Student: How does a small helical binder hold on to a site where nonpolar strand side chains lie beside a helix crowded with glutamates? The target is a bacterial HTH marR-type domain-containing protein.

Target: MFNLDDCIGIITSRGTKHIVDAFSSRLAAYNITRVQWIALYYIGRSEGITQKELAEEMDLKESTVARLIDRLEKENTVLRIKDKKDRRVTNLYLTEEGREKREALMPLGETFSKDGIKGISEKDLDTFKEVLNKIVLNVTEKVE

Starting minibinder: GGITKSDIIEYIKKIDPAAPDLKEQIKEVYRMIKEAYEGGEDVTKKEIVYMVRAIYFIRKLHKKDSPETRKELQEVIEKLEAMQ

Here is the predicted structure of the unmutated complex.
């Protein structure tokens, strides 16, 4: 008999929601959203990254990233510069305030990550990542 | 016409970290960077990153002057000048 509670899609969806909510709750004290924190991470890692490339890294629509960057720019944490060769392309840089904020808040993500894997072996984590990736590939492969 | 990368570097070098109008001078640097780059001046992405790092250390000196931070700022400026 089919039991929805045993479906891996439901189990992972519920687990992801709890993980996301837990991190967002930790970030709330610092007046930053989870998606803003992730954007600062990627921009600091690859300064000069385009809005399109950032959307790809974050798995978000370009329009969603554009609005996110509007807010970060208004907060003086991100600098938008149009590309020399193609004015439709926007390159992203941290301001000095953005760099300071990223450096101050990265430890929160490191601590959260460590807390999440406490008591789990490296082998089990590797297996989990492999299995999850395979499930994703099984359900997202093109069907002719 | 416009703003050259040399103009920006010289402006950064003249910034007094203790200036009461430091925030306005930093905004001017960002304006100059955008105008030069978008105006087609030969300013690279790497140079932009180093200009922002120089501003980061200038602001750090504004908060707390230290020999270590002065040395870091000088090193960033020297790298910027070498890229010219």
């Amino acid at each position: 008999m089919f039991n929805l509670d045993d479906c891996i899609g439901i189990i992972t969806s519920r687990g992801t929601k709890h993980i996301v909510d837990a991190f967002s709750s930790r970030l709330a004290a610092y007046n930053i959203t989870r998606v803003q924190w992730i954007a600062l991470y990627y921009i600091g890692r690859s300064e000069g990254i385009t809005q399109k490339e950032l959307a790809e890294e974050m798995d978000l629509k370009e329009s969603t990233v554009a609005r996110l960057i509007d807010r970060l720019e208004k907060e003086n944490t991100v600098l938008r510069i149009k590309d020399k060769k193609d004015r439709r392309v926007t390159n992203l840089y941290l301001t000095e305030e953005g760099r300071e904020k990223r450096e101050a808040l990265m430890p929160l993500g490191e601590t959260f990550s460590k807390d999440g894997i406490k008591g789990i072996s490296e082998k089990d984590l590797d297996t989990f990542k492999e299995v999850l990736n395979k499930i994703v590939l099984n359900v997202t492969e093109k069907v002719e | 016409g416009g703003i050259t990368k040399s103009d920006i570097i010289e402006y950064i070098k003249k910034i007094d970290p203790a200036a009461p109008d430091l925030k306005e001078q930093i905004k001017e640097v960002y304006r100059m960077i955008k105008e030069a780059y978008e105006g087609g001046e030969d300013v690279t992405k790497k140079e932009i990153v180093y200009m922002v790092r120089a501003i980061y250390f200038i602001r750090k000196l504004h908060k707390k002057d230290s020999p270590e931070t002065r040395k870091e700022l000088q090193e960033v400026i020297e790298k910027l000048e070498a890229m010219q």

Tutor: It has to cover nonpolar surface while accommodating charges that prefer water. All structures and binding outcomes here are computed predictions, with no assay behind them. Each mutant changes the binder and is compared with the template, the best design so far.

Student: Does Lys45 to Leu make a better binder?

Tutor: No, a far worse one is predicted. Lys45, on binder helix 3, hydrogen-bonds to target Asn91 and rests against Tyr93. Leucine lacks the charged amine, which may matter here, but the mutant has no reliable pose to inspect.

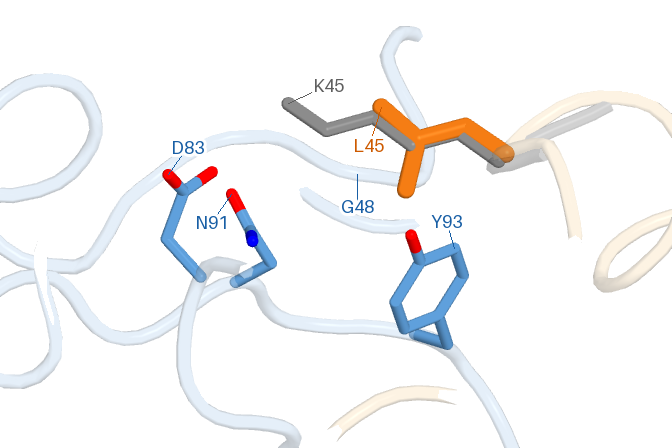
Lys45 to Leu near target Asp83, Asn91 and Tyr93, with the old side chain gray, the new orange and target residues blue. Each close-up shows one of several predicted models, with close polar atoms joined by dashes; the text follows the consensus of the predictions, so the two can differ.

Student: Is a mutant with Tyr30 to Gln, Ile48 to Val and Arg59 to Lys worth synthesizing for tighter binding?

Tutor: No, it is expected to bind far worse. In the template, Tyr30 and Arg59 both engage target Glu96, while Ile48 covers target Ile81 and Tyr93. No convincing complex emerges, and this mutant cannot apportion the blame.

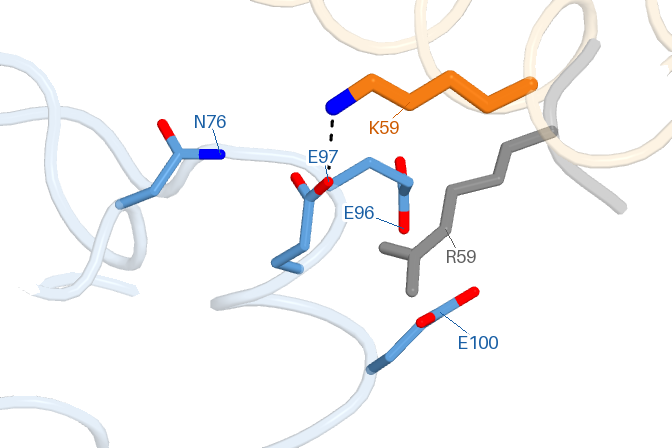
Arg59 to Lys near target Glu96, Glu97 and Glu100.

Student: Would Tyr30 to Gln alone bind less well than the template?

Tutor: Yes, far less well in the prediction. This helix 2 tyrosine lies against target Leu79 and Thr95 and hydrogen-bonds to Glu96's side chain and backbone. The mutant's placement is uncertain. With these neighbors, glutamine perhaps cannot replace the ring's packing.

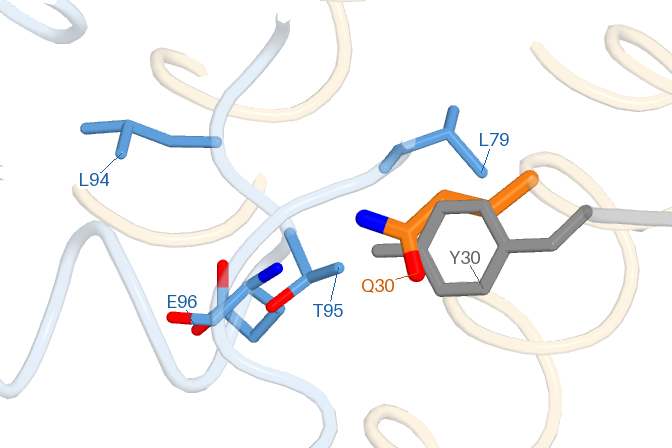
Tyr30 to Gln near target Leu79, Thr95 and Glu96.

Student: Describe the effect of Tyr37 to Arg.

Tutor: Predicted affinity falls sharply. Tyr37, on helix 2, lies across target Ile81, Asp83 and Lys84. Arginine yields no dependable pose, possibly because its charge suits neither the isoleucine nor the lysine.

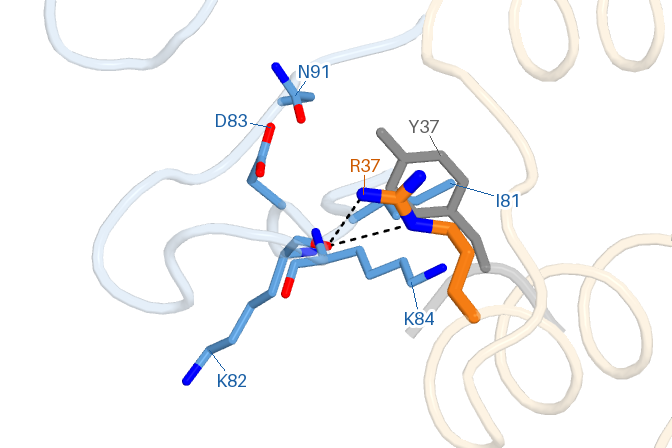
Tyr37 to Arg near target Ile81, Asp83 and Lys84.

Student: What happens to affinity with Lys45 to Glu?

Tutor: Computed affinity drops steeply, and the binder finds no clear seat. Glutamate reverses the charge beside target Asn91 and Tyr93. Since neutral leucine also fails, losing lysine may matter more than gaining an acid.

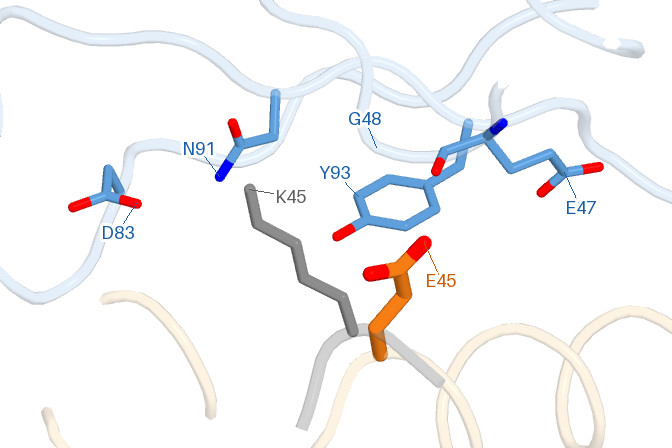
Lys45 to Glu near target Glu47, Asp83, Asn91 and Tyr93.

Student: Does Ile26 to Phe improve the binder?

Tutor: Yes, it is predicted to, and this becomes the template. On helix 2, isoleucine only grazes target Glu96, whereas the larger ring settles against it, plausibly filling a gap. Binder Lys23 gains a salt bridge to target Glu97. Binder Lys45 loses its hydrogen bond to target Asn91, so that bond seems dispensable.

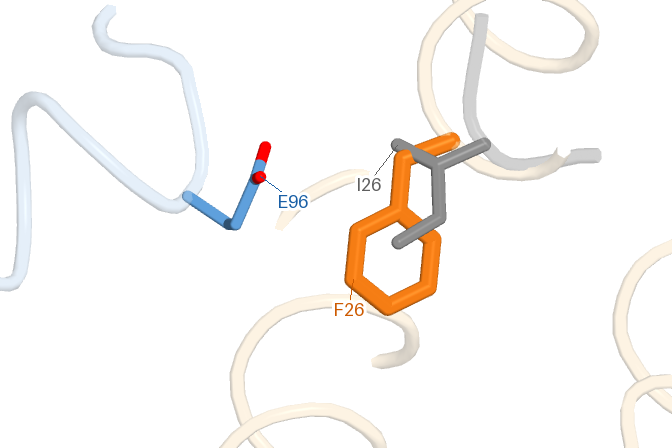
Ile26 to Phe beside target Glu96.

Student: Is it worth making Tyr37 to Asp, Glu38 to Trp and Ile48 to Gly together?

Tutor: No, modelled binding is far worse, with no trustworthy pose. Tyr37 and Ile48 both cover target Ile81, and Glu38 hydrogen-bonds to target Lys82's backbone. Stripping that nonpolar cover may be costly, though no change is isolated.

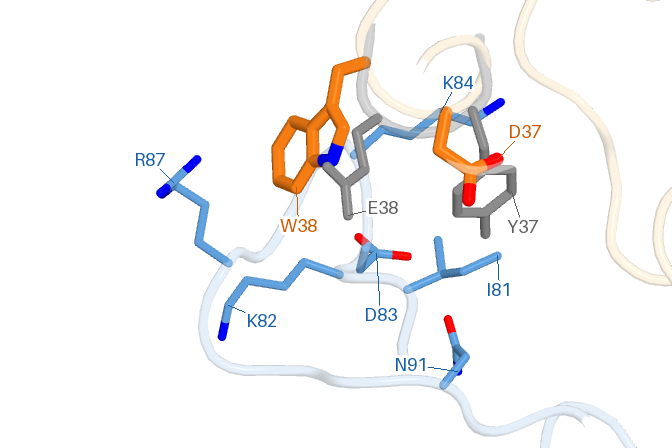
Tyr37 to Asp and Glu38 to Trp near target Ile81, Lys82 and Lys84.

Student: Would Lys63 to Asn weaken binding?

Tutor: No, it is predicted to bind about as well, and the template stays. A salt bridge from helix 3 to target Glu100 dwindles to a glancing contact, suggesting that this pair contributes little.

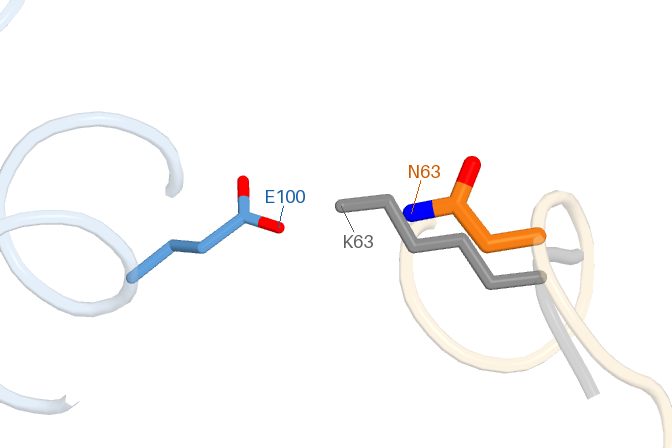
Lys63 to Asn beside target Glu100.

Student: Describe how affinity responds to Glu41 to Gly.

Tutor: Predicted affinity rises greatly, and Gly41 joins the template. Either residue hydrogen-bonds to target Lys84 through the binder's loop backbone, and binder Lys63 gains packing against target Glu100. Those contacts hardly explain so large a gain. Removing an unfavorable negative charge is one possibility.

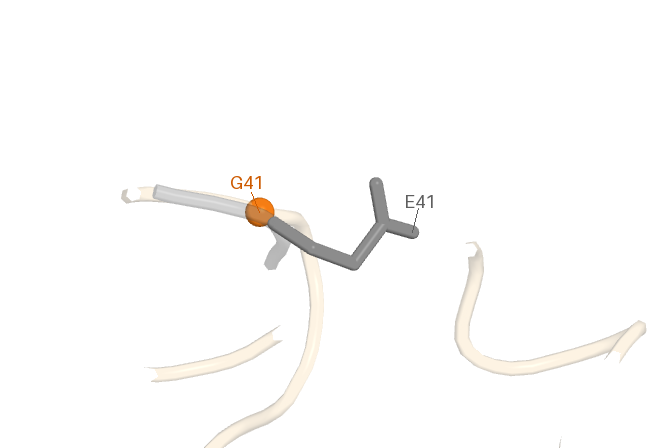
Glu41 to Gly, with no target residue close enough to draw.

Student: What happens with Glu38 to Tyr, Arg53 to Lys and Tyr56 to Phe?

Tutor: Modelled affinity falls. Tyr38 keeps the contacts with target Ile81 and Lys82. On helix 3, Phe56 adds target Glu103, while position 53 trades a salt bridge with target Glu47 for packing against Arg99. Binder Lys34 gains a bridge to target Glu73, but binder Val43 loses its backbone bond to target Lys84. The losses may outweigh the gains.

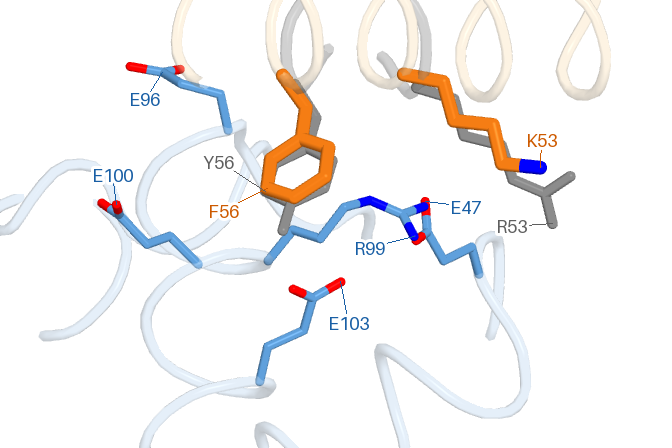
Tyr56 to Phe and Arg53 to Lys near target Glu47, Arg99 and Glu103.

Student: Do Tyr30 to Gln, Val52 to Leu and Ile55 to Leu make a better binder?

Tutor: Yes, by prediction, and all three enter the template. Gln30 hydrogen-bonds to target Asn76 and Glu96 and still touches Leu79. On helix 3, Leu52 reaches target Leu79 and Tyr93, where valine only skims the surface, and Leu55 keeps the contact with target Glu96. Binder Lys27 gains a bond to target Asn76, and binder Arg59 a bridge to target Glu97. Since Gln30 alone fares badly in the starting design, its effect appears to depend on its neighbors. Leu52 may replace the lost ring's packing.

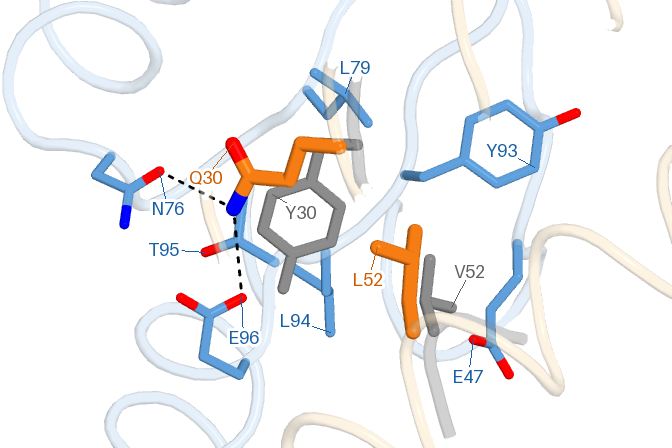
Tyr30 to Gln and Val52 to Leu near target Asn76, Leu79, Tyr93 and Glu96.

Student: Is Lys27 to Tyr worth synthesizing?

Tutor: Probably not; predicted binding looks unchanged, so lysine stays. This helix 2 position loses its hydrogen bond to target Asn76 but still leans on it, which may suffice.

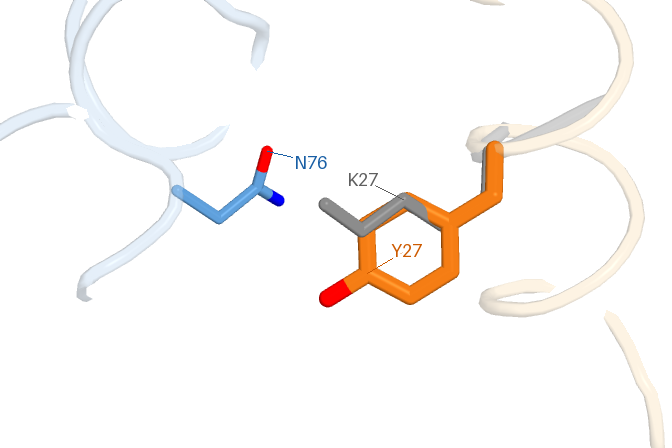
Lys27 to Tyr beside target Asn76.

Student: Would the Tyr37 to Ile mutant bind less well?

Tutor: No, about as well in the model, and tyrosine stays. Isoleucine keeps target Ile81 but gives up Asp83 and Lys84. Binder Glu38 loses its contacts, while binder Lys34 meets target Leu79. Given arginine's result in the starting design, nonpolar cover for Ile81 seems the main job.

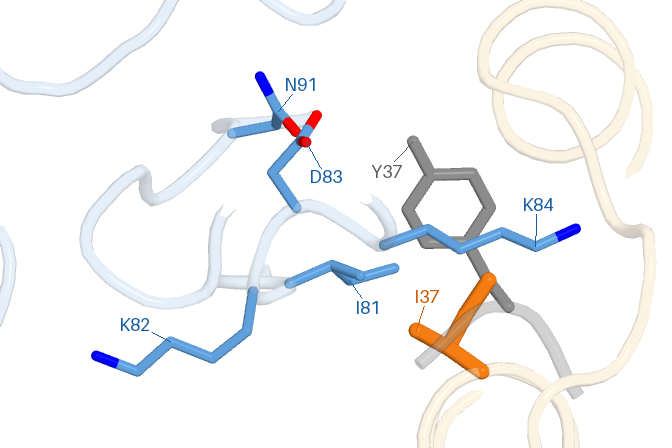
Tyr37 to Ile near target Ile81, Asp83 and Lys84.

Student: Describe the result of Phe26 to His, Ile33 to Phe and Gly41 to Lys.

Tutor: Predicted affinity falls. His26 adds a hydrogen bond to target Glu96, Phe33 on helix 2 turns a marginal contact into packing against target Leu79 and Ile81, and Lys41 keeps the backbone bond. Binder Lys34 and Tyr56 gain hydrogen bonds, while binder Gln30 loses its bond to target Asn76. These contacts do not readily explain the decline.

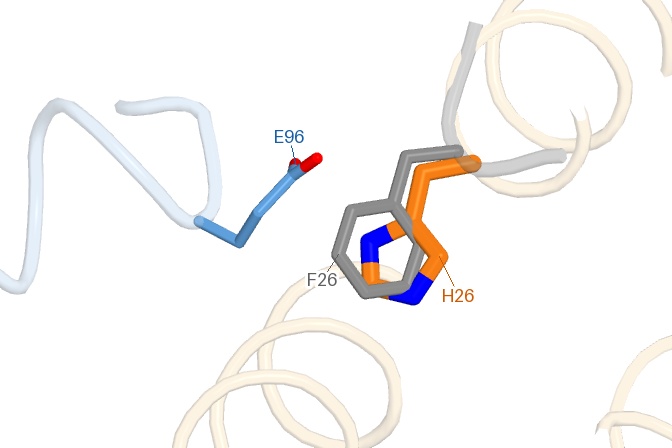
Phe26 to His beside target Glu96.

Student: What happens when Lys23 to Arg is introduced?

Tutor: Computed affinity holds steady, and the template stands. From helix 2, arginine forms a salt bridge with target Glu97, which lysine now only brushes. The cost of shedding water may cancel the attraction.

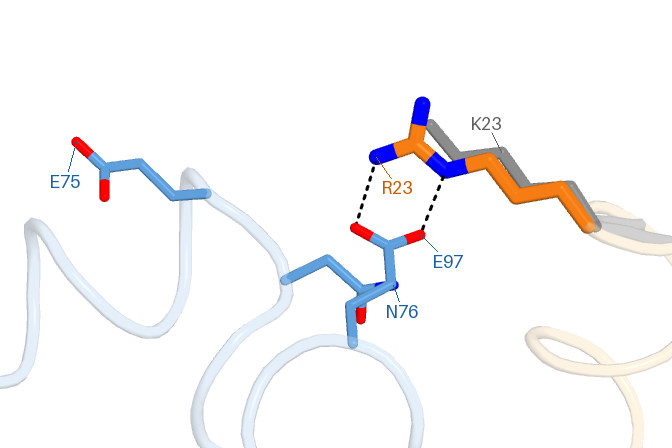
Lys23 to Arg near target Glu75, Asn76 and Glu97.

Student: Does Gly41 to Arg improve binding?

Tutor: No, it is predicted to be much the same, so glycine stays. The backbone bond to target Lys84 persists, though binder Leu55 loses contact with target Glu96. Because arginine serves as well, the earlier gain probably reflects removing glutamate more than adding flexibility.

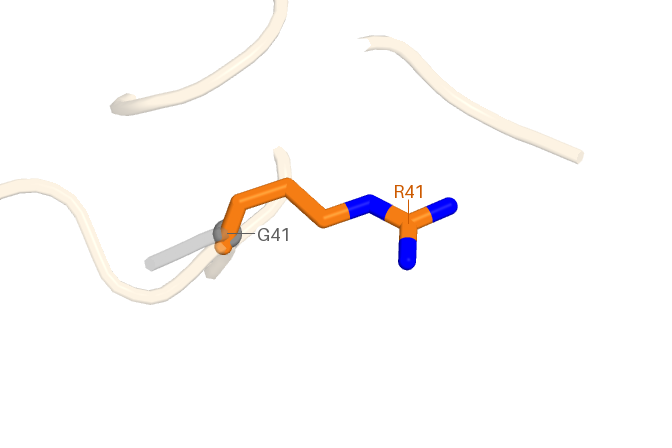
Gly41 to Arg, with no target residue close enough to draw.

Student: Which design is best overall?

Tutor: The one carrying Phe26, Gln30, Gly41, Leu52 and Leu55. It is predicted to bind far better than the start, with a confidently modelled interface.

Its sequence: GGITKSDIIEYIKKIDPAAPDLKEQFKEVQRMIKEAYEGGGDVTKKEIVYMLRALYFIRKLHKKDSPETRKELQEVIEKLEAMQ

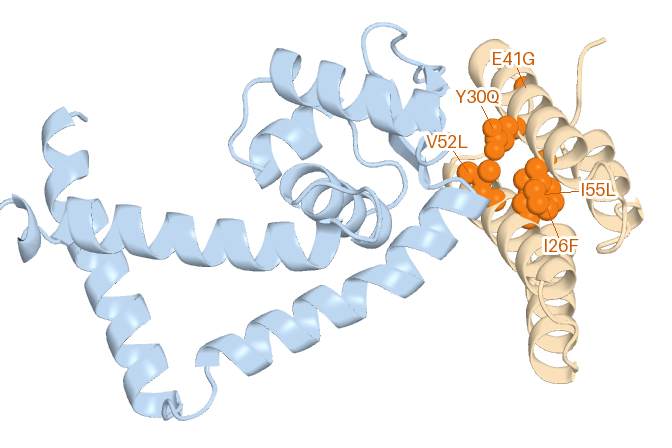
The final complex, with the target pale blue, the binder pale orange and side chains that differ from the start as orange spheres.

Student: What does this target want from a binder?

Tutor: The predictions favor nonpolar cover over target Leu79, Ile81 and Tyr93, supplied by binder Ile48, Val49, Leu52 and tyrosine or isoleucine at 37. Along the target's acidic helix, they favor binder Phe26 against Glu96, accompanied by Leu55, Tyr56 and the salt-bridging Arg59. Binder Lys45 and Arg53 pair with target Asp83 and Glu47 respectively, and the loop backbone at 41 and 43 holds target Lys84.

In the binder, they disfavor glutamate at 41, arginine at 37, leucine or glutamate at 45, and Gln30 without its accompanying changes. Individual polar contacts from 23, 27 or 63 make little predicted difference.